# A nanobody against SKP1-like protein 1A

The surface this nanobody covers on SKP1-like protein 1A, from Ipomoea, has two parts: an exposed β-strand edge and a neighbouring helical face. Both are rich in glutamate, with hydrophobic side chains among the charges.

Target sequence: MSSSGANDGEKMVRLRTNDGEEFEVAESVAALSQTIKFVVEDSSMGENSVIPLPKVDGETLAKILEYCEVHTAAGKTNAEKKEFDQKFVEVEQAELYVLLTAADYLAISELKEKLVRRVVDMIKGKTPEEIRKTFNMENDLSPEEEEEIRNENPWAL

Starting nanobody: QVQLQESGGGLVQAGGSLRLSCAASGRTSSIYAIGWFRQAPGKEREFVATVRLYAALRVYADFVKGRFTLSRDNAKNMVYLQMNSLKPEDTAVYYCGALLDELLSLKAEKYDYWGQGTQVTVSS

Predicted starting complex, target first:
Amino acid sequence: MSSSGANDGEKMVRLRTNDGEEFEVAESVAALSQTIKFVVEDSSMGENSVIPLPKVDGETLAKILEYCEVHTAAGKTNAEKKEFDQKFVEVEQAELYVLLTAADYLAISELKEKLVRRVVDMIKGKTPEEIRKTFNMENDLSPEEEEEIRNENPWAL
Amino acid sequence: QVQLQESGGGLVQAGGSLRLSCAASGRTSSIYAIGWFRQAPGKEREFVATVRLYAALRVYADFVKGRFTLSRDNAKNMVYLQMNSLKPEDTAVYYCGALLDELLSLKAEKYDYWGQGTQVTVSS
Repeated sequence: MSSSGANDGEKMVRLRTNDGEEFEVAESVAALSQTIKFVVEDSSMGENSVIPLPKVDGETLAKILEYCEVHTAAGKTNAEKKEFDQKFVEVEQAELYVLLTAADYLAISELKEKLVRRVVDMIKGKTPEEIRKTFNMENDLSPEEEEEIRNENPWAL
Repeated sequence: QVQLQESGGGLVQAGGSLRLSCAASGRTSSIYAIGWFRQAPGKEREFVATVRLYAALRVYADFVKGRFTLSRDNAKNMVYLQMNSLKPEDTAVYYCGALLDELLSLKAEKYDYWGQGTQVTVSS
């Protein structure tokens, strides 16, 4: 009865998030994540294999894969990508931290760099206590993330 | 303006299949994704599945468990939800929603336009 008919002409990968959402996405798009790319390059995986992503939820992955799609699409100009990126990082402070943690887990270096730069912009002129409150933090930035913030805002420390 | 019309609902026995259709009209070139949501009496609209119209990206809710398949026909402005192995707990009104924001979301409140819904009833 089922008509699984969408012929995209591109190899698809299947991903499952920690809240059980399942994604079907083009391999070229997913491969911007080094984490996913390494799993896909393991030839022991069958076509119906589902790649578990235990450190990211469905809503977050949807946004990150949208970033990946924009940055792999043949029809997007550099100006369109830049406009997308600006809108992408204009989110609430708590969501920004969630996206950064997911980008780090998924090893999407260019996205992580853009998210860190947005964090730097948000903390300009704030004390360390204000920074902790801004990000609703319980002191869980990685050492690499703290170093990048420190390099961009030496006065914050 | 975007208008959406669902069709293909009905009564089916458990284990049966239905194919829902979502017909889009109006400014269809502005639609980024079409999502299916369902609502049982007394509950909020629940995410079922969504598809990007001009990219190879589909997302399915946990409860789908491989039973539902999205497909699209962009030339006809149609999105289809093939529902197999239906269970009584799938009984709900099914809505298609159009997302115009260029950032995909699985949350109903992010979808801008909605159809009137089509009833799916699965008897035991």

Residues are numbered sequentially along each chain, without an antibody numbering scheme. All structures and binding outcomes here are computed, and none is measured.

At the start, the binder's CDR2 and adjoining framework run along the target strand, making backbone hydrogen bonds to Glu22, Glu24 and Ala26. Binder Arg52 forms salt bridges with target Glu66 and Glu69, while CDR3 lies over the helix from Gly58 to Glu66 and reaches target Phe88. Each round alters the binder and is compared with the running best, initially this design.

## CDR3 and CDR2 on the helical face

Round 1. Owing to L106H/K107T, the complex is predicted to weaken. In CDR3, Leu106 lies between strand and helix, against target Glu21, Gly58, Glu59 and Ala62. Histidine hydrogen-bonds to Glu21 but gives up Ala62 and the backbone hydrogen bond to Glu59. Thr107 loses the lysine's contact with Glu59, along with its positive charge. Binder Leu104 newly touches target Glu66, apparently too little to compensate.

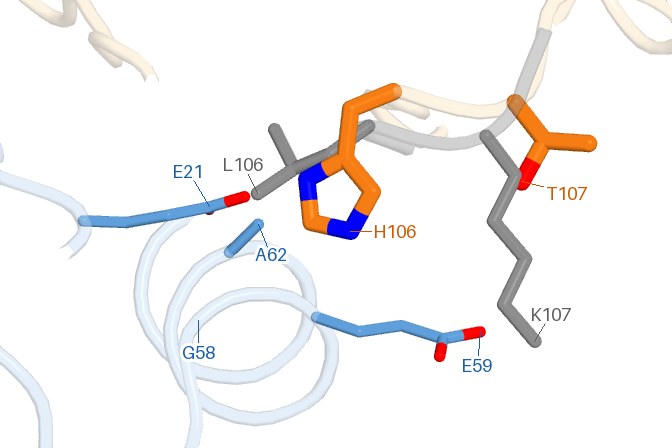
L106H/K107T beside target Glu21, Gly58, Glu59 and Ala62, with old side chains gray, new ones orange and target residues blue. Throughout, dashed lines are the polar contacts of just the one model drawn; the text counts only contacts that most of the models share.

Round 2. Y54F/L104F seems, in the prediction, to hurt binding badly. No reliable binding pose emerges. Tyr54 in CDR2 only grazes target Glu69, whereas Leu104 in CDR3 rests on target Ala62. A rigid ring may fit poorly against that helix, but the lost hydroxyl at 54 could also matter.

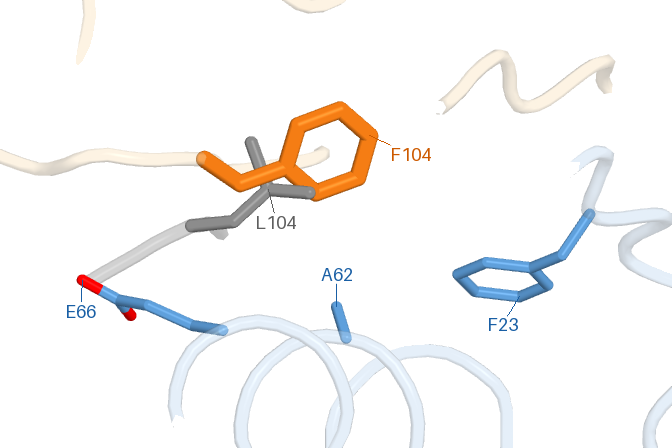
L104F with target Phe23, Ala62 and Glu66.

Round 3. Swapped into the running best, V59Q/L103E severely impairs predicted binding, leaving the nanobody's placement uncertain. Val59 in CDR2 sits on target Phe23, and Leu103 in CDR3 on target Lys63, Glu66 and Phe88. Both changes put polar groups where hydrocarbon meets an aromatic ring, and one adds negative charge near Glu66. Either could be responsible.

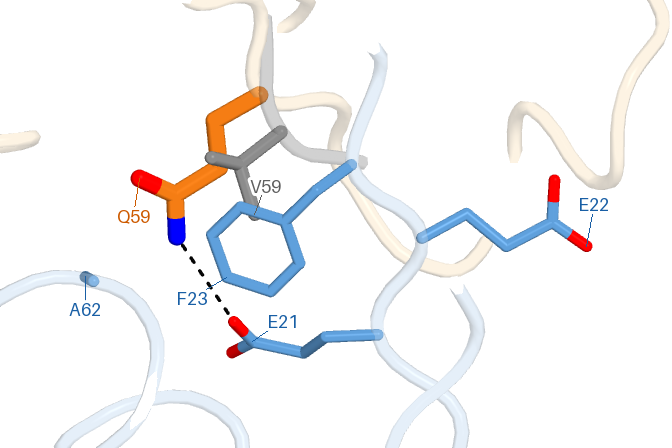
V59Q with target Glu21, Glu22, Phe23 and Ala62.

Round 4. Variant L104N is predicted to be strongly affinity-lowering. The leucine that covers target Ala62 becomes a shorter, polar amide. Reduced hydrophobic contact is a possible cost in this design, but with no dependable pose the cause stays open.

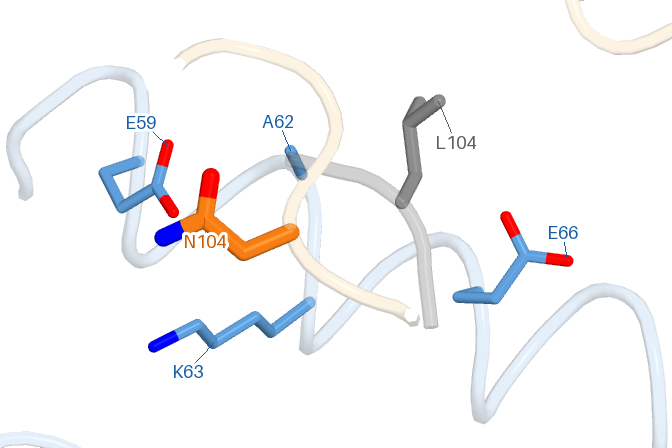
L104N laid onto the earlier design's pose, with target Glu59, Ala62, Lys63 and Glu66.

Round 5. For R52Y/V59I, the computed effect is highly unfavorable. The complex has no well-defined arrangement. Tyrosine cannot reproduce the salt bridges from Arg52 to target Glu66 and Glu69, which makes it the likelier culprit, although the extra carbon of Ile59 might crowd target Phe23.

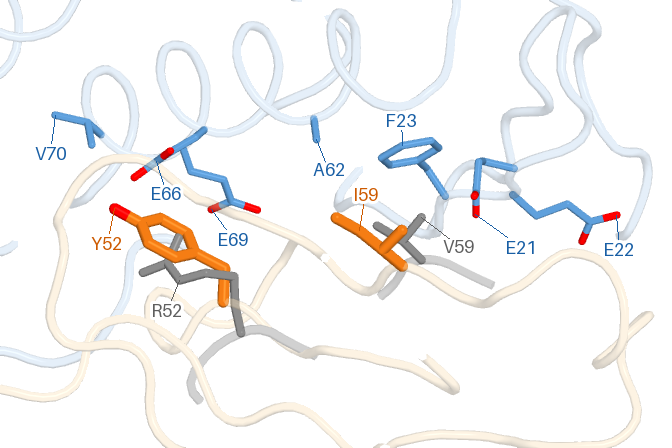
R52Y/V59I with target Glu21, Glu22, Phe23, Ala62, Glu66, Glu69 and Val70.

Round 6. If the binder undergoes L104S/L106D, the complex is expected to form far less readily. Both leucines touching target Ala62 are removed, and no convincing pose remains. Aspartate would also bring a negative charge between target Glu21 and Glu59, where repulsion is likely.

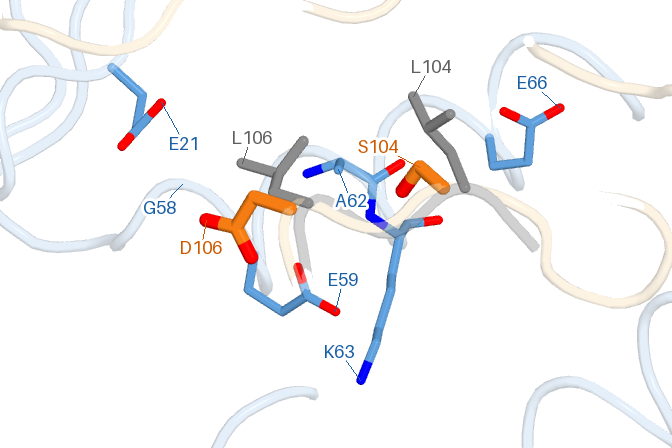
L104S/L106D laid onto the earlier design's pose, with target Glu21, Gly58, Glu59, Ala62, Lys63 and Glu66.

Round 7. With L106T alone, the modelled complex weakens greatly. Threonine hydrogen-bonds to target Glu21, which binder Val59 now also touches. However, the leucine's packing on Gly58, Glu59 and Ala62 disappears, as does its backbone hydrogen bond. This single change suggests that spanning the gap between strand and helix is worth more than a polar bond to one side.

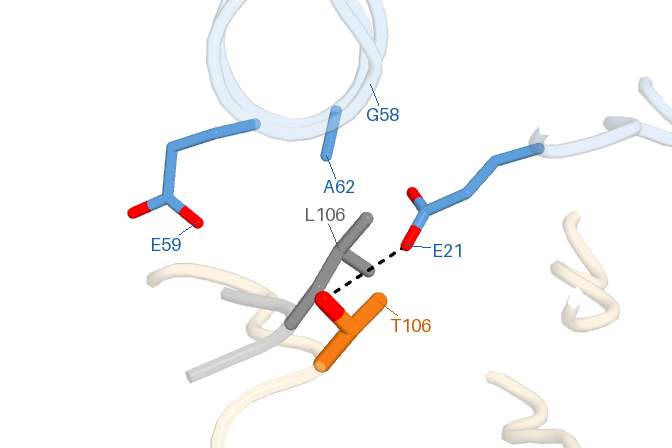
L106T with target Glu21, Gly58, Glu59 and Ala62.

## From the strand edge to the aromatic patch

Round 8. A55S/R58K appears to help predicted binding and becomes the running best. In CDR2, Ala55 simply leans on target Glu69, whereas serine hydrogen-bonds to it, a small hydroxyl being a natural partner for a carboxylate. Lys58 keeps the positive charge and the backbone pairing with target Glu24. Binder Ala56 loses its backbone bond to target Ala26. The serine is a plausible source of the gain, but the changes are not tested separately.

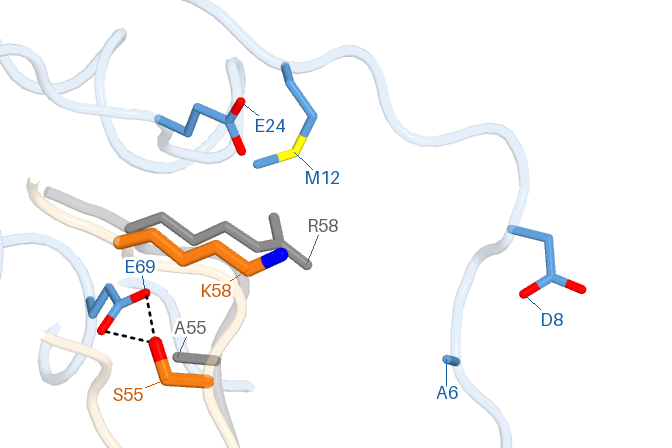
A55S/R58K with target Ala6, Asp8, Met12, Glu24 and Glu69.

Round 9. Introduced into this running best, L104N boosts predicted binding and is carried forward. Asparagine still touches target Ala62, though the backbone hydrogen bond that Leu104 now makes to Glu66 is lost. Binder Glu102 gains contact with target Phe84, while Tyr32 in CDR1 lets go of Glu66. The same change fares very poorly in round 4, so its effect seems to depend on the A55S/R58K background. The contacts do not clearly explain the reversal.

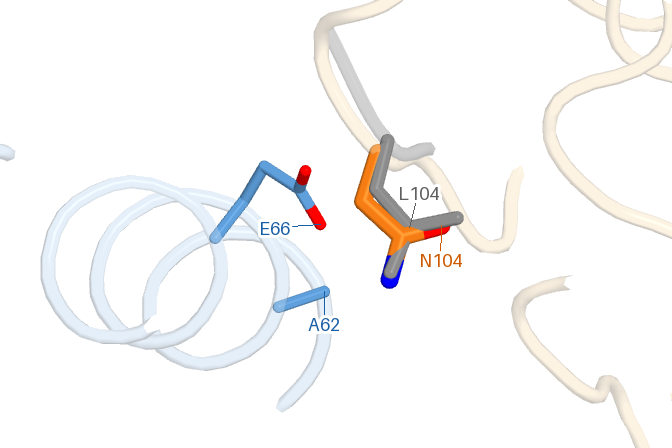
L104N with target Ala62 and Glu66.

Round 10. Variant S55N/L103Y is computed to lower affinity sharply, and its pose cannot be trusted. Leu103 by now nestles against target Phe84 and Phe88, where tyrosine may be too large. Asparagine can donate hydrogen bonds, but may not meet target Glu69 as Ser55 does.

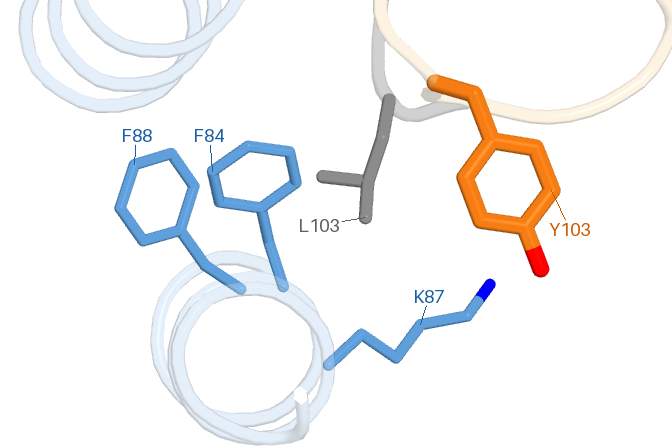
L103Y laid onto the earlier design's pose, with target Phe84, Lys87 and Phe88.

Round 11. The prediction for S55I/L106V is very unfavorable, with no settled binding mode. Isoleucine removes the hydroxyl that bonds to target Glu69. Valine keeps position 106 hydrophobic but, like threonine, is short and branched near the backbone, so it may fail to span Glu21 and Ala62 on the target.

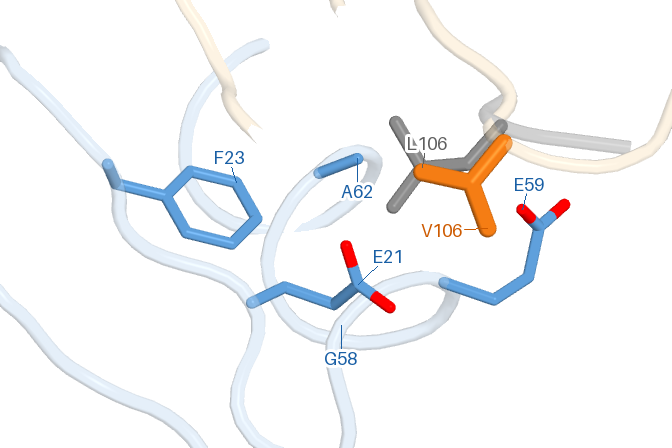
L106V laid onto the earlier design's pose, with target Glu21, Phe23, Gly58, Glu59 and Ala62.

## Around the target's glutamates

Round 12. With E102F/K107H, the complex is expected to form much less readily. In CDR3, Phe102 retains the glutamate's contact with target Phe84 and adds Lys87. His107 stays on target Glu59 and adds a hydrogen bond. These contacts do not account for the decline. Charge may, since a mostly neutral histidine replaces lysine beside a carboxylate.

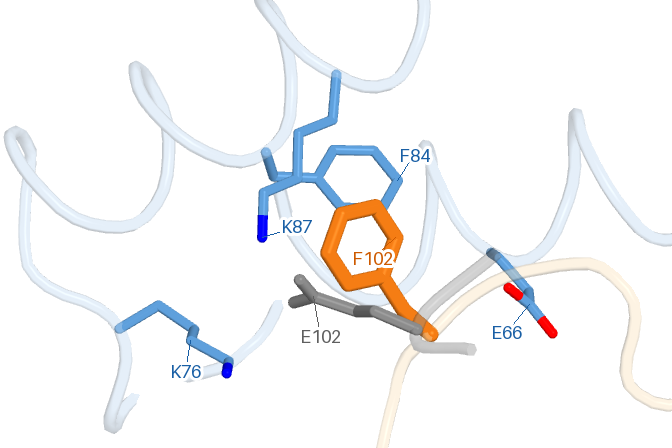
E102F with target Glu66, Lys76, Phe84 and Lys87.

Round 13. Owing to N104W, the predicted complex weakens markedly. Tryptophan keeps the contact with target Ala62 and restores a backbone hydrogen bond to Glu66, but binder Glu102 leaves target Phe84. The large ring may displace the loop, a reading consistent with the phenylalanine variant of round 2.

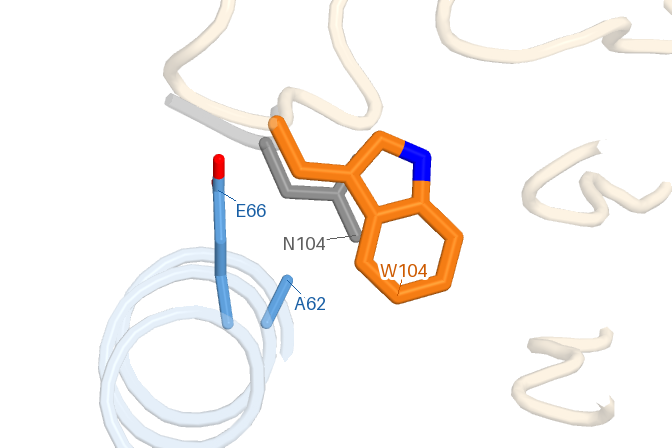
N104W with target Ala62 and Glu66.

Round 14. R52H looks very damaging to modelled binding. Arg52 at this stage forms a salt bridge with target Glu66, and with histidine no credible pose is found. Histidine is shorter and usually uncharged, so this lone change, in line with round 5, points to a need for reach and positive charge.

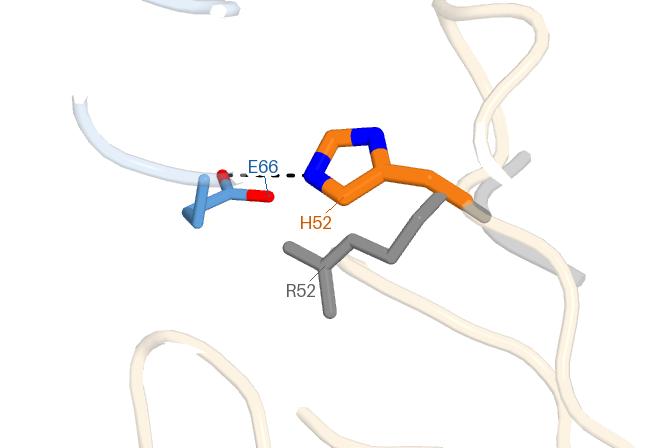
R52H with target Glu66.

Round 15. Swapped in together, Y32K/A56S improves predicted binding, and the variant becomes the running best. Neither tyrosine nor lysine at CDR1 position 32 holds a steady target contact here, and Ser56 in CDR2 rests on target Met12 just as alanine does. The contacts leave the gain unexplained, though added positive charge could attract this acidic surface from a distance.

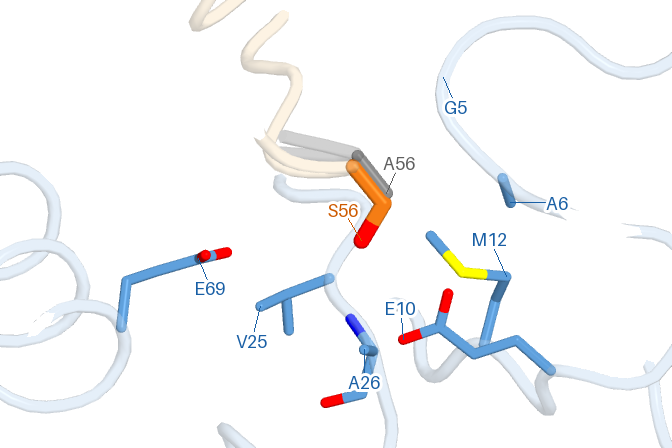
A56S with target Gly5, Ala6, Glu10, Met12, Val25, Ala26 and Glu69.

Round 16. Variant S105G/K107A is predicted to reduce affinity greatly. Ser105 hydrogen-bonds to target Glu59 and Lys107 lies against it, but neither replacement holds on. Their neighbours suffer too: Asn104 leaves target Ala62, and Leu106 loses Glu21 and its backbone bond to Glu59. Binder Arg52 and Leu57 gain contacts with target Glu69, without rescuing the design. The original pair probably helps seat CDR3.

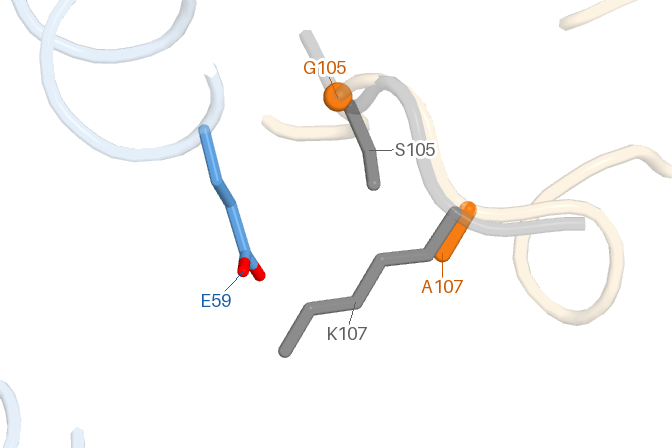
S105G/K107A with target Glu59.

Round 17. For K58N/L103D, the computed effect is strongly unfavorable, and the binding geometry is unresolved. Lys58 makes both a backbone hydrogen bond and a salt bridge with target Glu24, and asparagine cannot supply the latter. Aspartate at 103 would put a charge against target Phe84 and Phe88. Both changes are plausible liabilities.

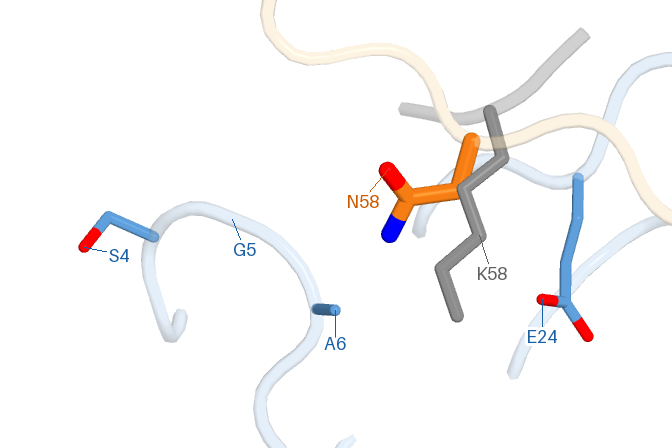
K58N with target Ser4, Gly5, Ala6 and Glu24.

## The interface as a whole

The best design is that of round 15, carrying Y32K/A55S/A56S/R58K/L104N. Its predicted binding is far better than that of the start, and its interface is modelled with confidence.

Final nanobody: QVQLQESGGGLVQAGGSLRLSCAASGRTSSIKAIGWFRQAPGKEREFVATVRLYSSLKVYADFVKGRFTLSRDNAKNMVYLQMNSLKPEDTAVYYCGALLDELNSLKAEKYDYWGQGTQVTVSS

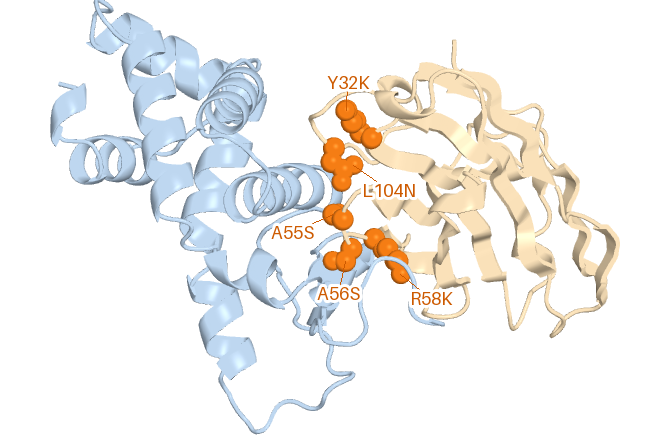
The final complex, with the target pale blue, the binder pale orange and side chains that differ from the start as orange spheres.

Along the target strand, the predictions favor backbone pairing from binder positions 58 and 60 to Glu24 and Glu22. Hydrophobic side chains accompany it: Leu57 on target Val25 and Leu65, and Val59 on target Phe23.

The target's glutamates favor positive charges and small hydroxyls. Binder Arg52 meets Glu66, Lys58 meets Glu24, Ser55 meets Glu69, and Ser105 and Lys107 share Glu59. Among these, only position 52 is tested alone. Binder Glu102 touches target Phe84 but lies close to the like-charged Glu66, a possible remaining strain.

In CDR3, the predictions favor leucine at 106, bridging strand and helix, and at 103, against target Phe84 and Phe88, although the evidence for 103 comes from paired changes. Position 104, over target Ala62, suits leucine or asparagine depending on the rest of the binder.

The designs predicted to bind less well suggest avoiding aromatic rings at 104, acidic or bulky residues at 103, shorter or polar residues at 106, and loss of positive charge at 52, 58 or 107. On this surface, an extra hydrogen bond is unlikely to pay for lost packing or a lost charge pair.